User: A lone aspartate sits among the largely nonpolar residues of a site on this tail fiber assembly protein. I want to see how a minibinder fits that site.
Target: MKNYIFCDQNDKYSPAVLNSFYRVADKADYEKAGTWPDKFVEVTDDEFAEFTGTAPVGKVLVSAAGKPEWIDIPAPTHDVLVSLAEQNRQSLIDSATRSISIIQLKLQAGRNLTDSEKQQLNVTLDYIDALDAIDAASAPDINWPTPPVV
Starting binder: SGSPASITPEQLQQLLFQLYRLAEEQGDEEAVRKLRRALTLMTQGGDEEAYQDIVDIIRFLWQESEDEEFKFLAQIFLSAYRRYRAEEEAQ

Expert: Every structure and every effect on binding here is computed, not measured. The binder's helix 1 lies against a target helix, helix 3 meets a loop, and helix 4 crosses the strands.

User: The first trial makes the binder mutations R21E, Q75L and L78I. What happens?

Expert: Arg21 hydrogen-bonds to target Ser83, Gln75 to target Asn19 and Ser63, and Leu78 grazes target Leu18. Computed binding goes down sharply, with no reliable placement of the binder. Glutamate may repel the target's Asp79, but the three effects cannot be separated.

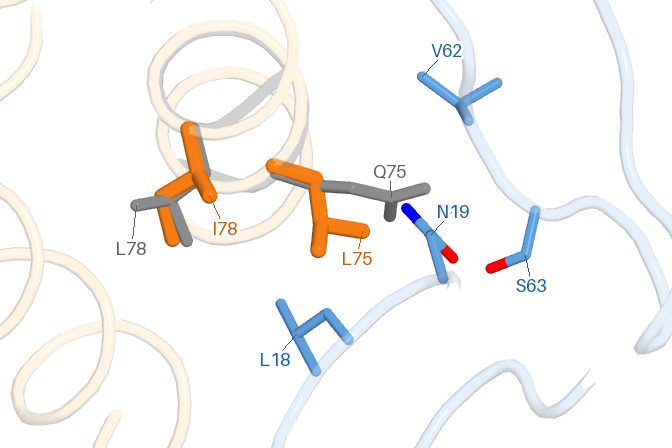
Q75L and L78I overlaid on the earlier pose near target Leu18, Asn19 and Ser63, with old side chains gray, new ones orange and target residues blue. In every panel, a dashed line is a polar contact in that particular model; the description keeps to bonds found in a majority of the models.

User: And Q11H, R21N and F72R?

Expert: Gln11 brushes target Ile73, Arg21 bonds to target Ser83, and Phe72 rests on target Val62 and Ile71. The set is predicted to be very harmful. His11 changes little, Asn21 loses the hydrogen bond, and Arg72 hardly reaches Ile71. A charge probably suits that greasy patch poorly.

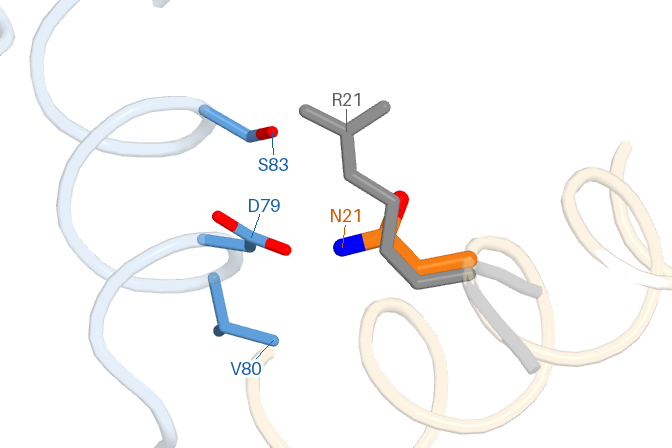
R21N near target Asp79, Val80 and Ser83.

User: What about I7W, F72R and R83K?

Expert: Ile7 touches target Ile73, Phe72 covers its nonpolar patch, and Arg83 bonds to the target backbone at Pro56 and Lys59. These mutations are predicted to destabilize the complex greatly, leaving its arrangement uncertain. F72R is again a suspect, and lysine may not replace arginine's forked hydrogen bonding.

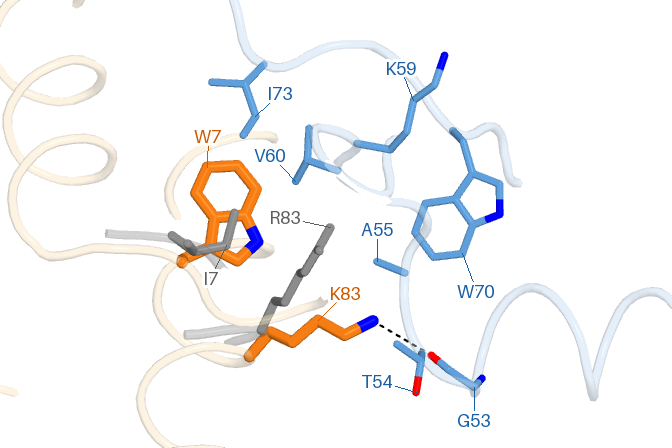
R83K and I7W near target Ala55, Lys59 and Ile73.

User: Suppose the mutations are F72M and I76Y.

Expert: Phe72 and Ile76 share target Ile71, with Ile76 also reaching target Pro74. The pair is expected to hurt badly, and no dependable pose emerges. Both replacements are fairly hydrophobic, so shape may matter too.

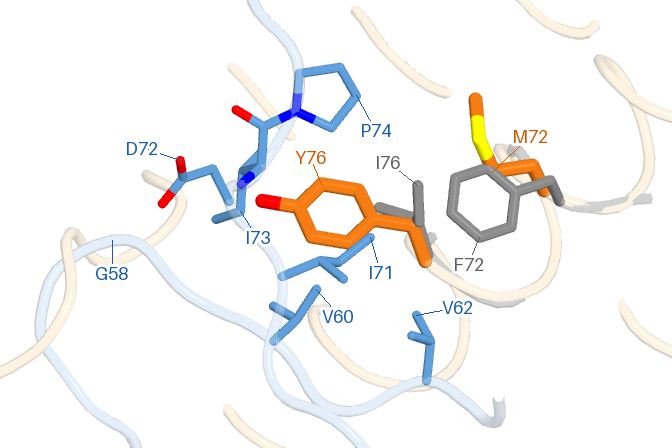
I76Y and F72M overlaid on the earlier pose near target Val62, Ile71 and Pro74.

User: How do Q13M and S79R fare?

Expert: Gln13 leans on target Leu84, while Ser79 nestles against target Val60 and bonds to the backbone of target Leu61. Computed binding goes far down, with no trustworthy pose. Arginine plausibly overfills the serine's space.

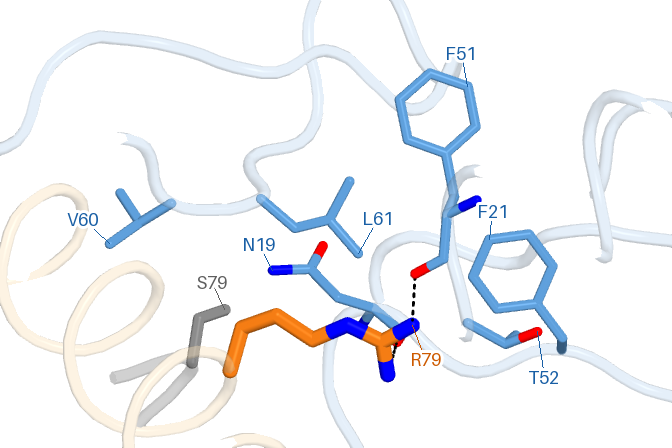
S79R near target Val60 and Leu61.

User: Next, I7L, R21K and L78F?

Expert: Ile7 meets target Ile73, Arg21 bonds to target Ser83, and Leu78 skims target Leu18. Though chemically mild, the mutations are predicted to be very harmful. The binder's position becomes uncertain, so contacts offer no explanation.

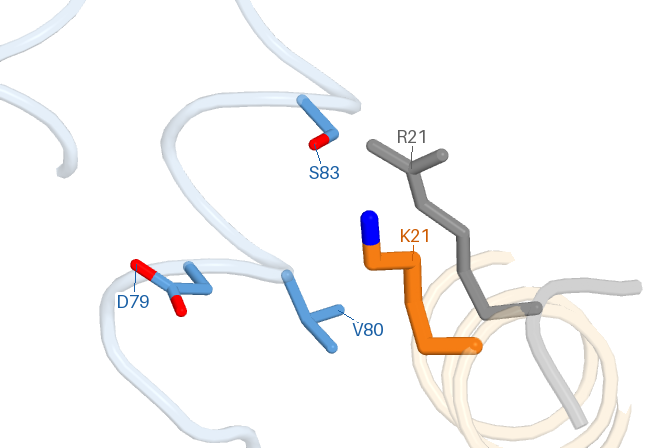
R21K near target Asp79, Val80 and Ser83.

User: What do Q18W, A80V and R82Y do?

Expert: Gln18 lies on target Val80, Ala80 grazes target Val60, and Arg82 brushes target Leu18 and Asn19. A large destabilization is predicted, without a clear pose. Added bulk may crowd the interface, though where is unknown.

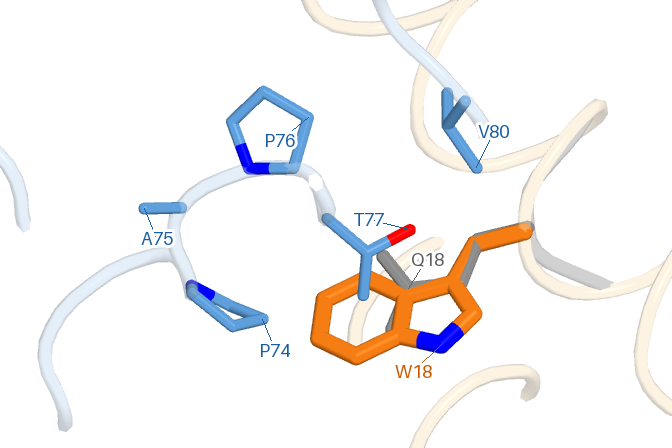
Q18W overlaid on the earlier pose near target Pro76, Thr77 and Val80.

User: And Q14N with F60Y?

Expert: Gln14 contacts target Pro76 and Leu84, and Phe60 just reaches target Pro15. This is expected to hurt a great deal. Asn14 trades Leu84 for target Val80 and Tyr60 keeps its faint contact, shifts too small to explain the loss.

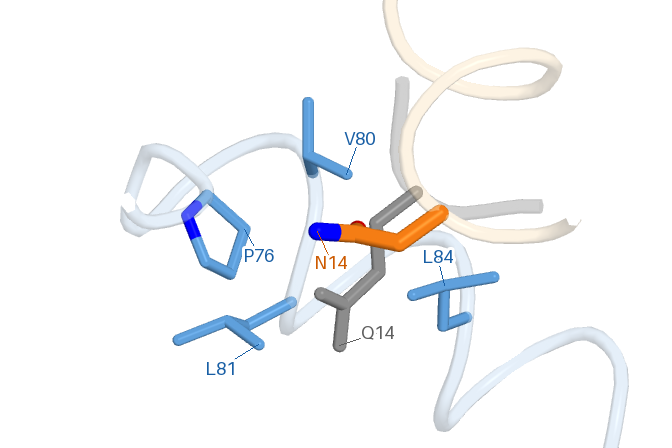
Q14N near target Pro76, Val80 and Leu84.

User: What about Q13M, F17I and Q75L?

Expert: Gln13 touches target Leu84, Phe17 spans target Val80, Ser83 and Leu84, and Gln75 bonds to target Asn19 and Ser63. Computed binding goes down steeply, and no pose is convincing. Branched isoleucine may fit the helix poorly, but both other mutations appear in earlier losses. The starting binder remains the working design.

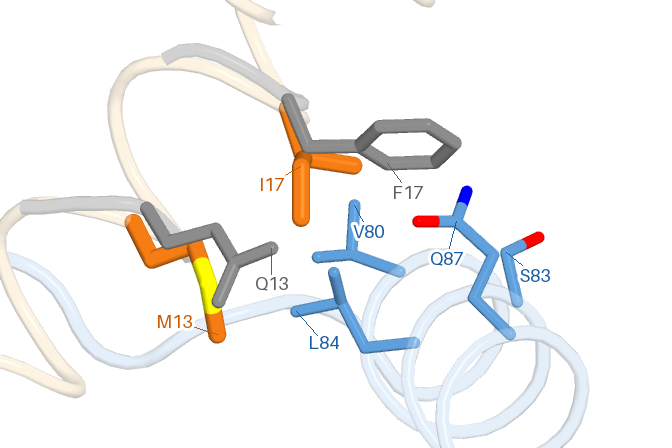
F17I and Q13M overlaid on the earlier pose near target Val80, Ser83 and Leu84.

User: How about R21I and E88I?

Expert: Arg21 has its bond to target Ser83, while Glu88 makes no lasting contact. The pair is predicted to stabilize the complex and becomes the working design. Ile21 lies against target Asp79 and Val80, and Ile88 stays clear. Nonpolar packing may suit position 21 better than the polar residues tried, although R21I is not isolated. The binder's Glu25 now sits near Asp79, acid facing acid.

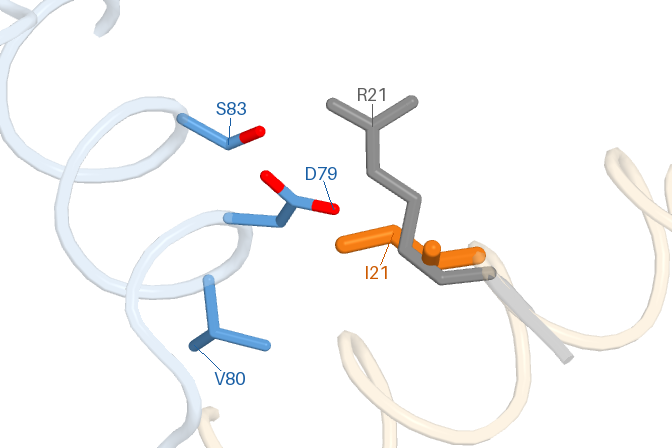
R21I near target Asp79, Val80 and Ser83.

User: On that design, what do R59L and Q75G do?

Expert: Arg59 touches target Pro15 and bonds to its backbone, and Gln75 bonds to target Asn19 and Ser63. The mutations are predicted to be harmless but no better, and are not kept. Leu59 rests on target Pro15 and Leu18, Gly75 loses contact, and the binder's Ser6 bonds to target Gly58. New contacts may offset the lost ones. Missing hydrogen bonds alone therefore seem unlikely to explain the Q75L trials.

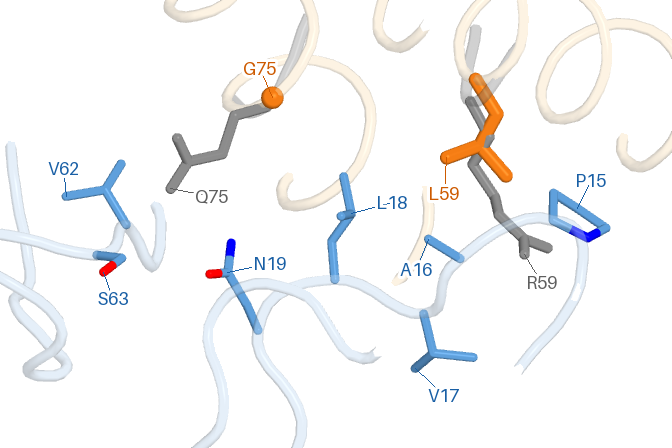
R59L and Q75G near target Pro15, Leu18, Asn19 and Ser63.

User: And L15Q, R59E and W62E?

Expert: Leu15 sits on target Pro74, Arg59 on target Pro15, and Trp62 on target Gln9 and Leu18. They are predicted to destabilize the complex severely, leaving no credible pose. Polar and acidic groups probably cover these mostly nonpolar surfaces poorly.

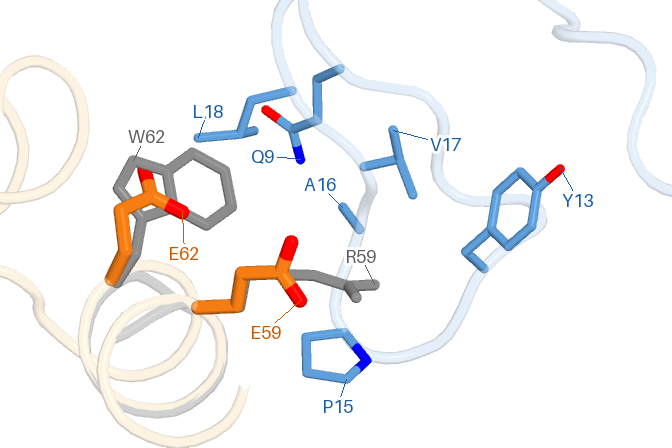
R59E and W62E overlaid on the earlier pose near target Gln9, Pro15 and Leu18.

User: What follows from Q14R and W62H?

Expert: Gln14 contacts target Pro76 and Val80, and Trp62 target Gln9 and Leu18. Computed binding stays about level, so the working design stands. Arg14 reaches target Pro76 and Leu84, and His62 retains Leu18, suggesting that a smaller ring suffices.

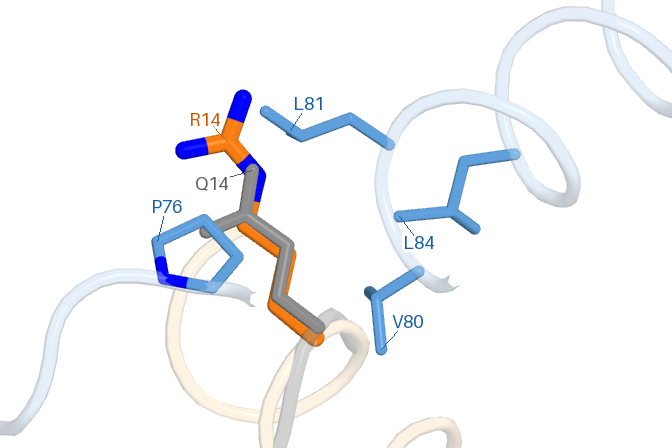
Q14R near target Pro76, Val80 and Leu84.

User: Now F17L, L39Q and W62H?

Expert: Phe17 covers target Val80, Ser83, Leu84 and Gln87, Leu39 has no regular partner, and Trp62 meets target Gln9 and Leu18. Computed binding goes up, and all three enter the working design. Leu17 keeps those partners except Gln87, His62 keeps Leu18, and Gln39 stays away. The binder's Phe72 regains target Val62. Leucine may seat the helix better, but no single mutation can be credited.

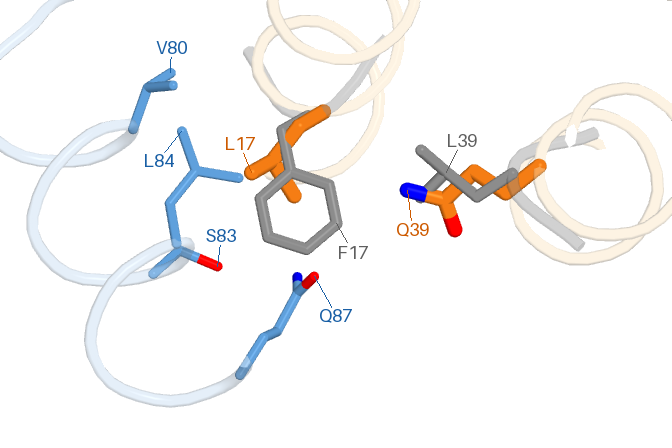
F17L and L39Q, with target Val80, Ser83, Leu84 and Gln87.

User: What about K34Q, A80L and R82E?

Expert: Lys34 has no steady partner, Ala80 grazes target Val60 and Ile73, and Arg82 skims target Leu18, Asn19 and Leu61. The set is expected neither to help nor to hurt, and is dropped. Leu80 presses on Val60 and Ile73, while Gln34 and Glu82 make no lasting contact. The binder's Arg59 loses its backbone bonds, perhaps cancelling the added packing.

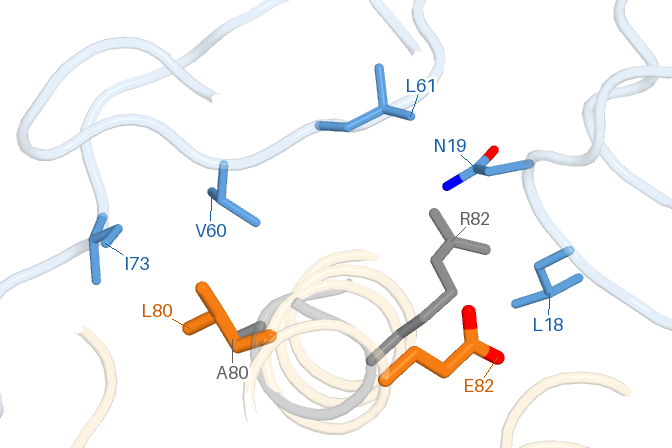
A80L and R82E near target Leu18, Val60 and Ile73.

User: And E25K, L73E and R82E?

Expert: Glu25 faces target Asp79, Leu73 brushes target Pro74, and Arg82 skims target Leu18, Asn19 and Leu61. The combination is predicted to be helpful and is carried forward. Lys25 forms a salt bridge with Asp79, Glu73 still brushes Pro74, and Glu82 stays clear. Turning repulsion into attraction is the likeliest reason, though E25K is never tested alone.

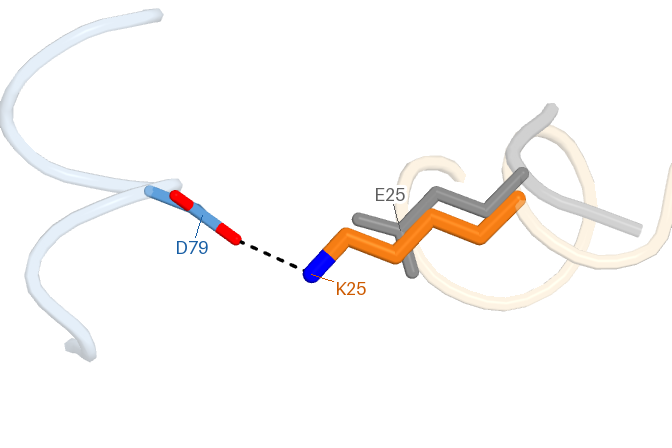
E25K beside target Asp79.

User: Which design is best overall?

Expert: That one, with computed binding far above the start and a confidently predicted interface. It carries F17L, R21I, E25K, L39Q, W62H, L73E, R82E and E88I.
Final binder: SGSPASITPEQLQQLLLQLYILAEKQGDEEAVRKLRRAQTLMTQGGDEEAYQDIVDIIRFLHQESEDEEFKFEAQIFLSAYERYRAEIEAQ

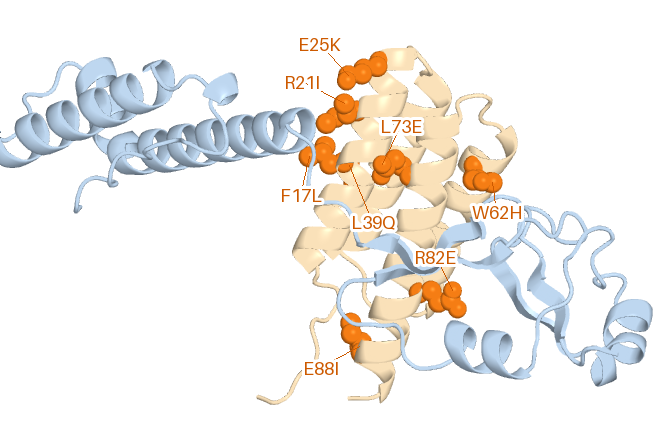
The final complex, with the target pale blue, the binder pale orange and mutated side chains as orange spheres.

User: So what does this target want?

Expert: Along the target helix, the predictions favor aliphatic side chains at binder positions 17 and 21, around Val80, and a positive charge at 25 opposite Asp79. Over the strands, they favor keeping the binder's Phe72 and Ile76 on target Ile71, with small Ser79 and long Arg83 bonding to the target backbone. Binder position 62 accepts either ring tried against target Leu18, and Gln75 appears replaceable in one setting.

The predictions disfavor charges on the nonpolar patches under binder positions 62 and 72, bulky residues at 76 and 79, and acids facing Asp79. Since mutations always come in groups, each of these preferences is an inference.